Side-chain replacements at a nanobody interface with a legume glutaredoxin domain

A leucine at the end of a helix marks the site examined here, with residues from the binder's CDR1 and CDR3 loops gathered around it. It belongs to the target, a glutaredoxin domain-containing protein from Phaseoleae, and the binder is a nanobody of 113 residues. All structures are computed models, so every effect on binding is a prediction rather than a measurement.

The target sequence is: MERITKLASQKAVVIFSKSSCGMSHAIKRLFYEQGVGPAIYELDEDTRGKEMEWALMRLGCNPSVPAVFVGGKFVGSANTVMTLHLNGSLKKMLRDAGALWL

The starting nanobody is: DVQLQASGGGSVQAGGSLRLSCVASQNIDSFLTMGWYRQVPGSQRERVALIGSYASEYAGSVEGRFTISRDNAKNSIYLQMNNLKPEDSAVYYCRAVDEGEYWGQGTQVTVSS

The two are predicted to dock like this:
Amino acid sequence: MERITKLASQKAVVIFSKSSCGMSHAIKRLFYEQGVGPAIYELDEDTRGKEMEWALMRLGCNPSVPAVFVGGKFVGSANTVMTLHLNGSLKKMLRDAGALWL
Amino acid sequence: DVQLQASGGGSVQAGGSLRLSCVASQNIDSFLTMGWYRQVPGSQRERVALIGSYASEYAGSVEGRFTISRDNAKNSIYLQMNNLKPEDSAVYYCRAVDEGEYWGQGTQVTVSS
């Protein structure tokens, strides 16, 4: 959906989440520990949150959150992000997107 | 308009392998996601595998047996299906998503015991 893609392109790392979601918290912490400040959109606190949740589900997200974008491109859910972190790929993706300038 | 051409279906015995291919009419870098879905008559289409620019995700029932991949030079995605089970019998559809949603025509996979 156009709104999701517009929001996802505004920062090097964008996370769609819900404030009630524990896995979203773990993912936010992971990025802060990498030295990255993601843009975070809490769907349960946004008036258009249901529309955005439906767009994420249409994109293929199941569950709809957390959904992580790096460099304007969809990366995956919490499990995917953790796997990429553990195998070292996440750091390279962050560098390529300009989130890690070193 | 975006066109997706799926192929590679067929009949195999349980434990066998098949490889599905999906060729897009445009550069697949432009899509937010691509994936494979399947449908058994009387049911809704279900996600089998999803691929983004960086990683892939799978339905639990196929994880470890199926592998989605992409070849940007050929504008294609693939689904390697190993250790097939009768429960995997379905019509398999390729899907691409940008601001729109596009489906291939489907290819039948039949797994006999």
């Amino acid at each position: 959906m156009e709104r999701i893609t517009k929001l996802a392109s505004q920062k090097a790392v964008v996370i769609f989440s819900k404030s009630s979601c524990g896995m979203s918290h773990a993912i936010k912490r992971l990025f802060y520990e990498q030295g990255v400040g993601p843009a975070i959109y809490e769907l349960d606190e946004d008036t258009r949150g249901k529309e955005m949740e439906w767009a994420l589900m249409r994109l293929g997200c199941n569950p709809s959150v957390p959904a992580v974008f790096v460099g304007g491109k969809f990366v995956g859910s919490a499990n995917t992000v953790m796997t990429l972190h553990l195998n070292g790929s996440l750091k390279k993706m962050l560098r390529d997107a300009g989130a890690l300038w070193l | 308009d975006v066109q997706l051409q799926a192929s590679g279906g067929g009949s195999v015995q349980a434990g066998g392998s098949l490889r599905l291919s999906c060729v897009a009419s445009q550069n697949i870098d432009s899509f937010l996601t691509m994936g494979w879905y399947r449908q058994v008559p009387g049911s809704q289409r279900e996600r089998v595998a999803l691929i983004g620019s960086y990683a892939s995700e799978y339905a639990g029932s196929v994880e470890g047996r199926f592998t989605i991949s992409r070849d940007n030079a050929k504008n294609s995605i693939y689904l390697q299906m190993n250790n097939l089970k009768p429960e995997d019998s379905a019509v398999y559809y390729c899907r691409a998503v940008d601001e729109g949603e596009y489906w291939g025509q489907g290819t039948q996979v039949t797994v006999s015991s």

Numbering is sequential along each chain and follows no antibody scheme. At the start, binder Leu32, Thr33 and Val97 surround the leucine, target Leu59. CDR2 lies along target Lys73 to Ser77, while CDR3 reaches toward the target's N-terminus. Each design is built from and compared with the best so far, called the template.

Bearing the Thr33Val replacement in CDR1, the binder is predicted to bind less strongly. Thr33 rests against target Leu59 and Phe74 and hydrogen-bonds to the Leu59 backbone. Valine has a similar shape but no hydroxyl, so the lost bond is a plausible cause, although the variant cannot be placed reliably on the target. The starting nanobody remains the template.

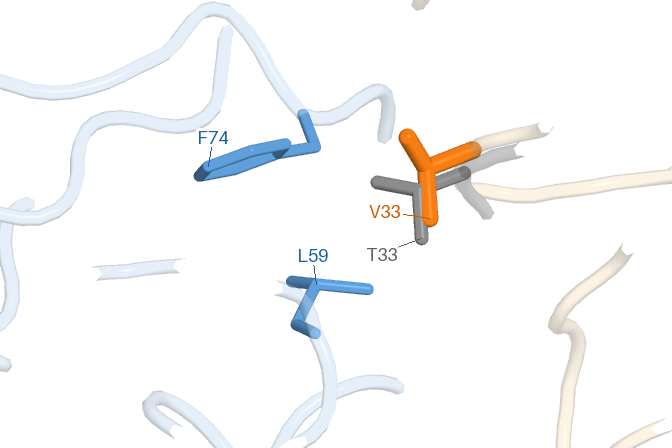
Thr33Val beside target Leu59 and Phe74, with the old side chain in gray, the new in orange and target residues in blue. Only one of the repeated predictions is pictured each time, with dashes for its possible hydrogen bonds; the text goes by what most predictions agree on, which may be fewer bonds.

In CDR3, Glu99Asp with Glu101Val is computed to be a strongly affinity-enhancing change. Binder Glu99 lies against the like-charged target Glu2, whereas the shorter Asp99 hydrogen-bonds to target Thr5. Binder Glu101 only grazes target Arg58, and Val101 holds no steady contact here. Binder Asp29 also gains a backbone hydrogen bond to target Lys73. Relief of charge repulsion may contribute, but the effects of the replacements cannot be separated. Both enter the template.

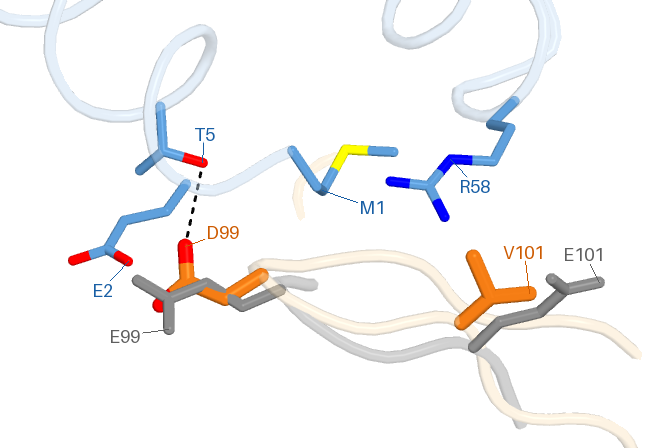
Glu99Asp and Glu101Val with target Met1, Glu2, Thr5 and Arg58.

Modelling Tyr54Asp with Arg95Val suggests far poorer binding. Tyr54 in CDR2 lies on target Lys73, Val75 and Met93, and Arg95 in CDR3 hydrogen-bonds to the backbone of target Arg58. The variant has no dependable binding geometry. A charge on a largely nonpolar patch, the loss of the backbone bond, or both could be responsible, and neither replacement is kept.

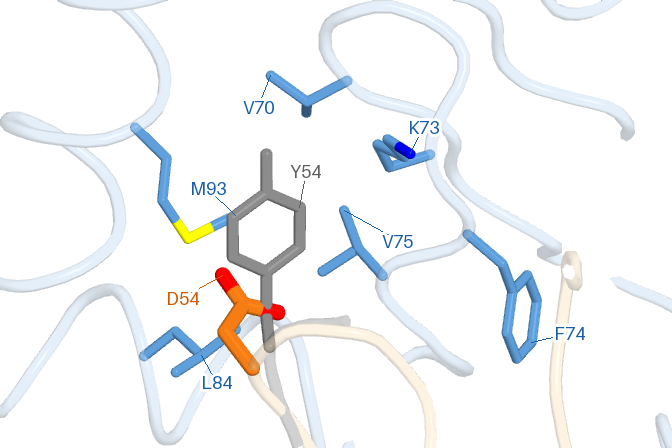
Tyr54Asp laid onto the template's pose, near target Lys73, Val75 and Met93.

Variant Thr33Val, made on the new template, gives a predicted loss in affinity and is set aside. This time the model shows valine still touching target Leu59, but without the backbone hydrogen bond or the contact with target Phe74. Binder Tyr54 gains a bond to the backbone of target Val70, which apparently does not compensate.

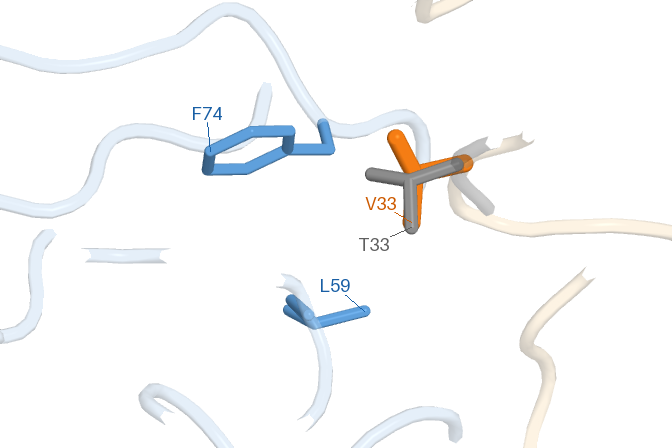
Thr33Val with target Leu59 and Phe74.

Bearing Gly100Tyr in CDR3, the binder is expected to bind more strongly. The glycine scarcely reaches target Met1, while the tyrosine hydrogen-bonds to target Arg3. The gain could come from that bond, or from a bulky residue restricting a loop that glycine leaves flexible. Tyr100 joins the template.

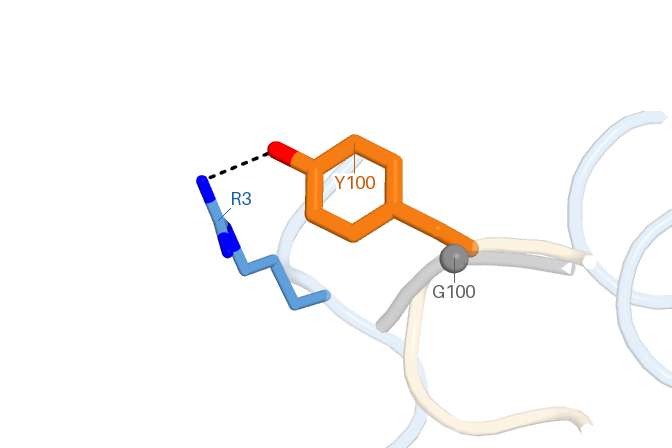
Gly100Tyr beside target Arg3.

In the modelled complex, Tyr100Arg is an affinity-reducing change. The bond to target Arg3 disappears, and the new side chain finds no lasting partner. A positive charge is probably a poor neighbour for the target's arginine, and the template keeps Tyr100.

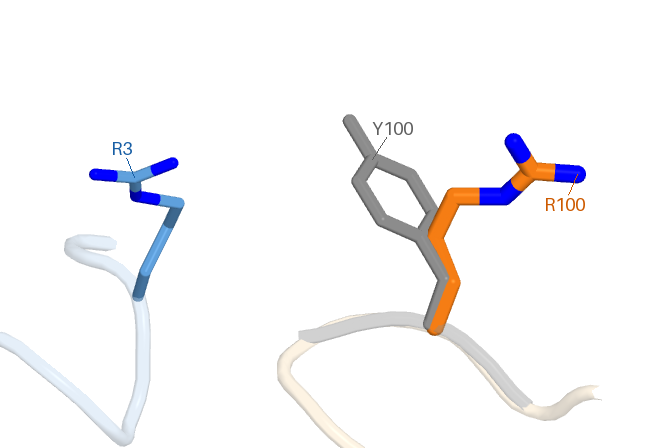
Tyr100Arg beside target Arg3.

Modelling Thr33Val on the template that carries Tyr100 suggests much poorer binding. Valine again touches target Leu59 while giving up its backbone and target Phe74. Binder Tyr54 now packs against target Val70 as well as bonding to its backbone, yet the design is rejected. The repeated loss implies that threonine's hydroxyl matters in addition to its shape.

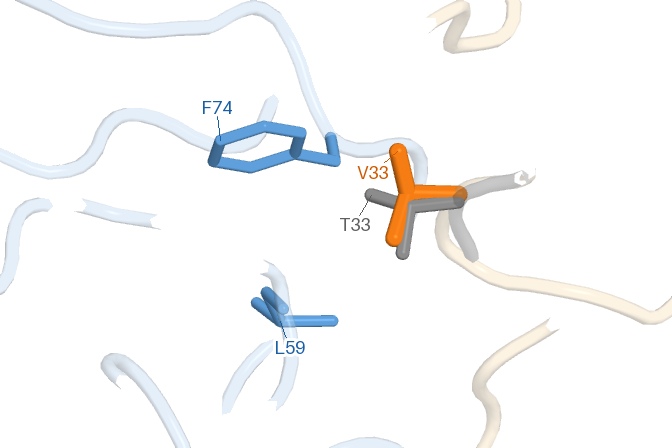
Thr33Val near target Leu59 and Phe74.

The variant combining Tyr54Met and Tyr100Phe shows a large computed loss in affinity. Binder Met54 retains target Met93 but not Lys73 or Val75, perhaps because a thin, flexible chain cannot cover the same surface as a ring. Binder Phe100 lacks the hydroxyl that could bond to target Arg3, and binder Val97 loses contact with target Arg58. This design alone cannot apportion the loss, and the template stands.

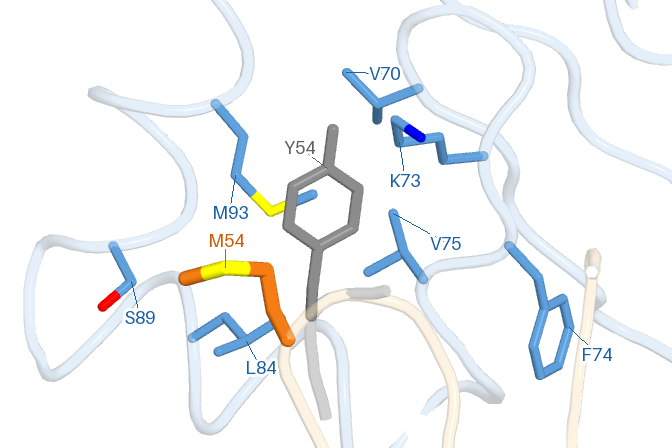
Tyr54Met among target Val70, Lys73, Val75 and Met93.

With Asp99Leu, the binder is predicted to bind far less strongly. In the current template, Asp99 packs against target Arg3 and Thr5, forms a salt bridge with Arg3, and hydrogen-bonds to Thr5 and to the backbone of Ile4 and Thr5. These target residues lie at the start of a helix, where exposed backbone amides generally suit a carboxylate. Leucine can make no such bonds and lies instead against target Met1 and Glu2. Binder Leu32 trades target Phe69 for Met1, and new contacts from binder Ala55 and Glu57 to target Leu84 and Gly76, respectively, seem insufficient. Asp99 stays.

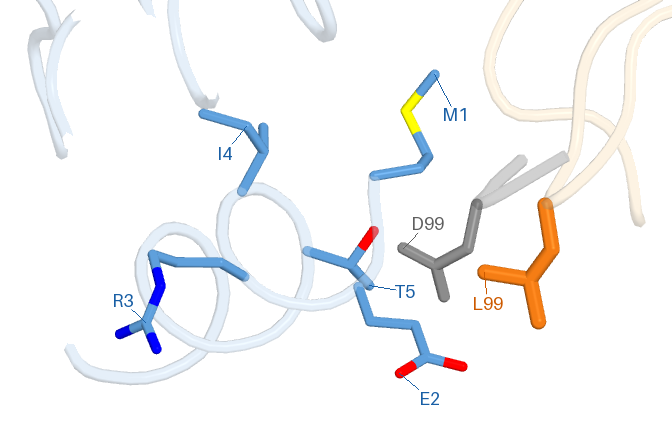
Asp99Leu with target Met1 through Thr5.

Gly52Arg together with Asp99Gln is computed to reduce affinity sharply, and the pair is discarded. Gly52 in CDR2 only brushes target Phe74, so arginine may be too large there, while glutamine lacks the charge and short reach that Asp99 brings to target Arg3, Ile4 and Thr5. Both explanations are tentative, since the model settles on no trustworthy arrangement.

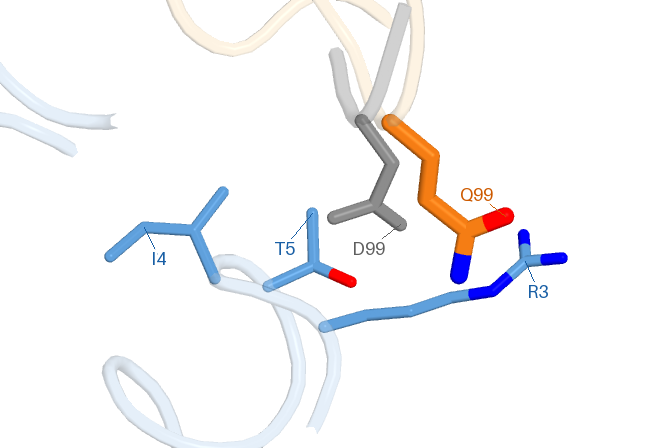
Asp99Gln laid onto the template's pose, with target Arg3, Ile4 and Thr5.

Modelling Asp98Ser with Val101Ala, both in CDR3, points to far poorer binding. Binder Asp98 has only marginal contact with target Ile4, Thr5 and Leu59, while Val101 in this template leans on target Arg58. The variant cannot be positioned with confidence, and these modest contacts do not readily explain so large a loss. The template is unchanged.

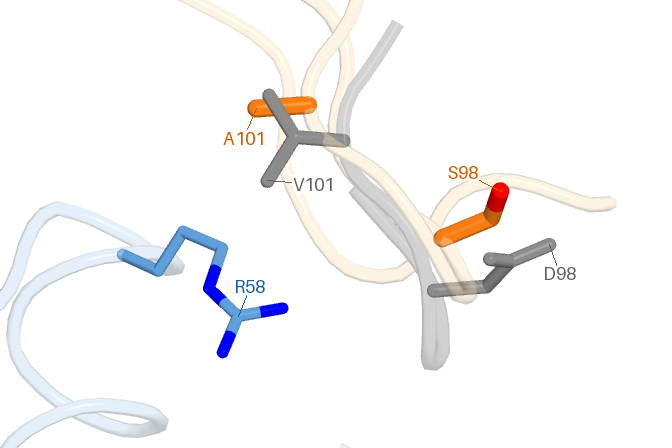
Asp98Ser and Val101Ala with target Arg58.

Variant Thr33Asn brings a large predicted loss in affinity and is dropped. Asparagine can form hydrogen bonds, but it is longer than threonine and lacks its methyl group. No reliable complex emerges, so it is only an inference that polarity without the compact shape fits poorly against target Leu59 and Phe74.

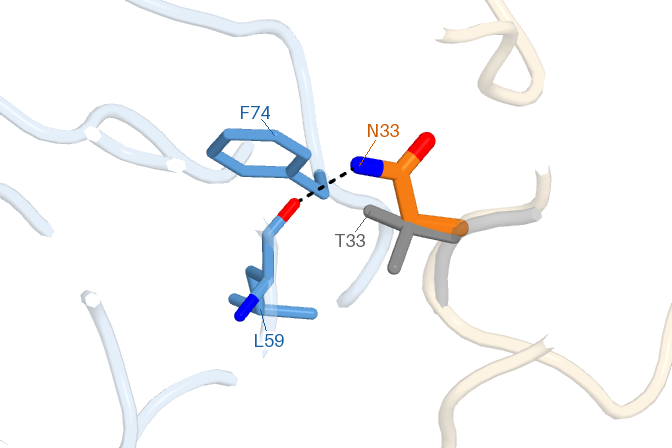
Thr33Asn with target Leu59 and Phe74.

Bearing Ser53Arg in CDR2, the binder is expected to bind much less strongly. The small serine sits against target Lys73, where arginine would add both bulk and a like charge. Either might account for the result, although the variant's placement is uncertain. Ser53 is retained.

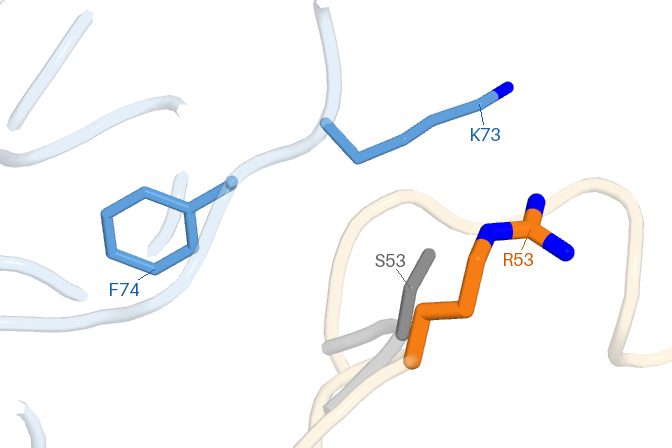
Ser53Arg beside target Lys73 and Phe74.

For the modelled complex, Tyr54Trp is a strongly affinity-reducing change. Tryptophan keeps target Val75 and Met93 but loses the tyrosine's contact with target Lys73. Aromatic character alone thus seems insufficient, and the patch may prefer the size or the hydroxyl of tyrosine, which remains in the template.

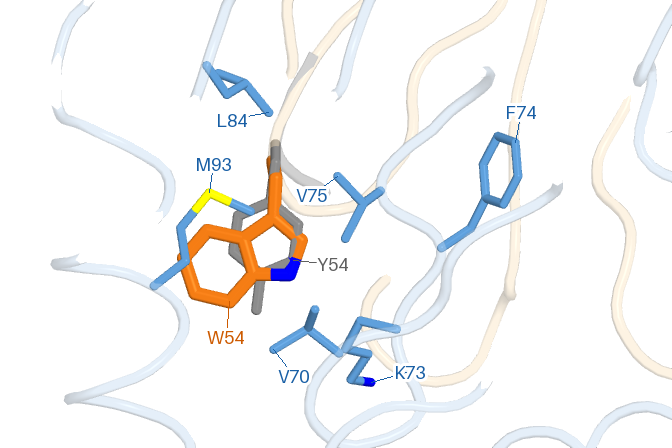
Tyr54Trp among target Val70, Lys73, Val75 and Met93.

Modelling Tyr100Phe alone suggests essentially unchanged binding. Phenylalanine loses the hydrogen bond to target Arg3 and makes no persistent contact, so that bond appears dispensable. The contacts do not explain why either ring is preferred to glycine or arginine, though an effect on loop shape is possible. The result also points to Tyr54Met as the likely source of the loss when the two were combined. The template keeps Tyr100.

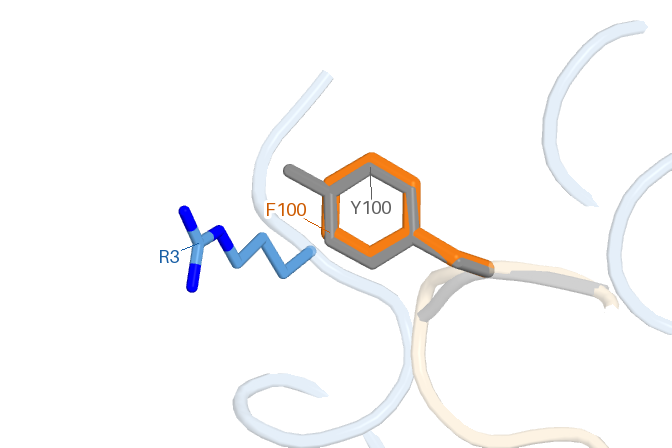
Tyr100Phe beside target Arg3.

Variant Tyr54Gly gives a large computed loss in affinity and is not carried forward. Glycine removes the whole side chain that covers target Lys73, Val75 and Met93, and no convincing binding mode remains. This agrees with the other replacements at this position, none of which appears to reproduce the fit of tyrosine.

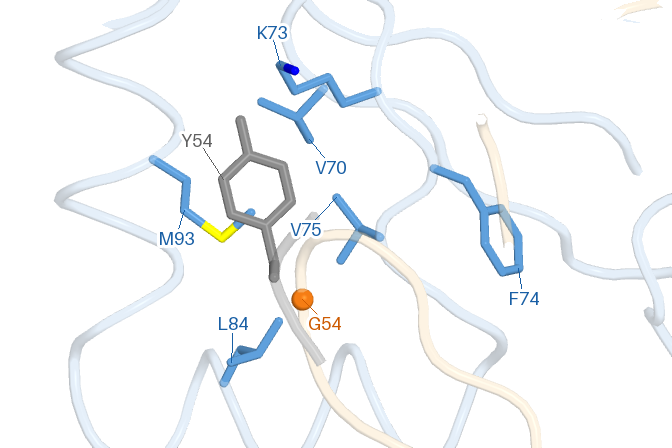
Tyr54Gly with target Val70, Lys73, Val75 and Met93.

With Asp99Ser, the binder is predicted to bind far more weakly. Serine makes only glancing contact with target Met1, in place of the aspartate's network with target Arg3, Ile4 and Thr5. Binder Val97 and Val101 both leave target Arg58, and binder Leu32 exchanges target Phe69 for Met1, although binder Tyr54 gains the bond to the target Val70 backbone. A small polar group apparently cannot stand in for the carboxylate, and Asp99 is kept.

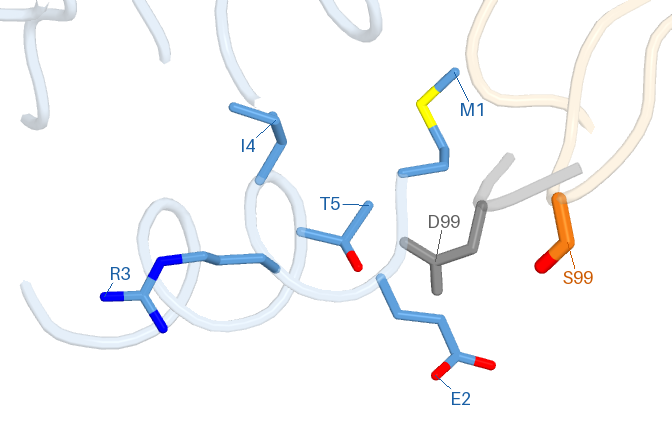
Asp99Ser with target Met1 through Thr5.

In the modelled complex, Gly52Thr is an affinity-enhancing change. Where glycine hardly meets target Phe74, threonine packs against Phe74 and Val75 and hydrogen-bonds to the Val75 backbone. Nearby, binder Tyr54 adds packing and a backbone bond with target Val70, and binder Glu57 settles against target Ser77. Because the Val70 contacts also occur in rejected designs, the threonine's own contacts are the likelier source of the gain. Thr52 enters the template.

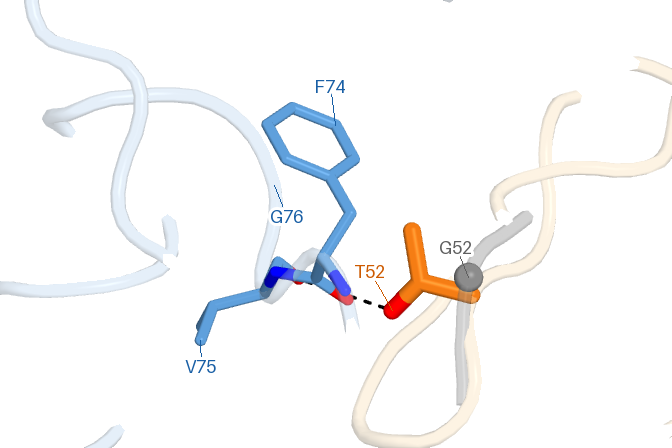
Gly52Thr with target Phe74, Val75 and Gly76.

This template is the best design overall. It carries Gly52Thr, Glu99Asp, Gly100Tyr and Glu101Val, its interface is modelled with confidence, and it is predicted to bind far better than the starting nanobody.

Its sequence is: DVQLQASGGGSVQAGGSLRLSCVASQNIDSFLTMGWYRQVPGSQRERVALITSYASEYAGSVEGRFTISRDNAKNSIYLQMNNLKPEDSAVYYCRAVDDYVYWGQGTQVTVSS

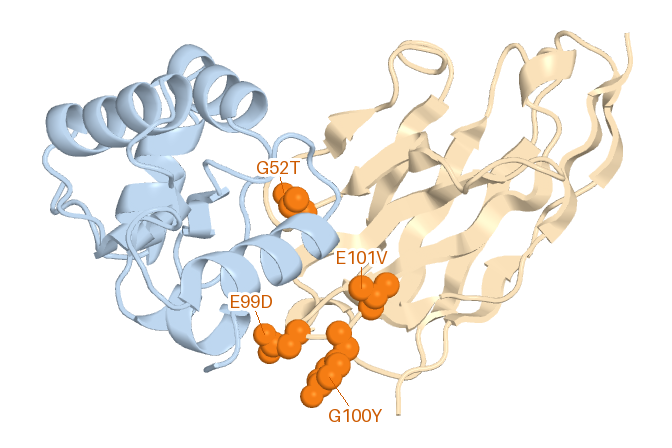
The final complex, with the target in pale blue, the binder in pale orange and the side chains that differ from the start as orange spheres.

The predictions favor a binder whose side chains fit closely while hydrogen-bonding to the target's exposed backbone. Threonine serves this way at binder position 33, against target Leu59 and Phe74, and at position 52, against target Phe74 and Val75. Position 54 is best filled by tyrosine, spanning target Val70, Lys73, Val75 and Met93. Position 99 favors aspartate at the start of the target's first helix, where its bonds to Ile4 and Thr5 persist in the final model although the salt bridge with Arg3 does not. Tyrosine or phenylalanine suits position 100. Binder Arg47, Glu57 and Arg95 add backbone bonds to target Gly60, Ser77 and Arg58, respectively, but their individual worth is untested.

The predictions disfavor arginine at binder positions 53 and 100, where it would face positively charged target residues. They also disfavor valine or asparagine at 33, tryptophan, glycine and probably methionine at 54, leucine or serine at 99, and trimming Asp98 and Val101 together. At positions 33 and 54 in particular, even a conservative replacement is predicted to be costly, which suggests that this surface asks for shape and hydrogen bonding together.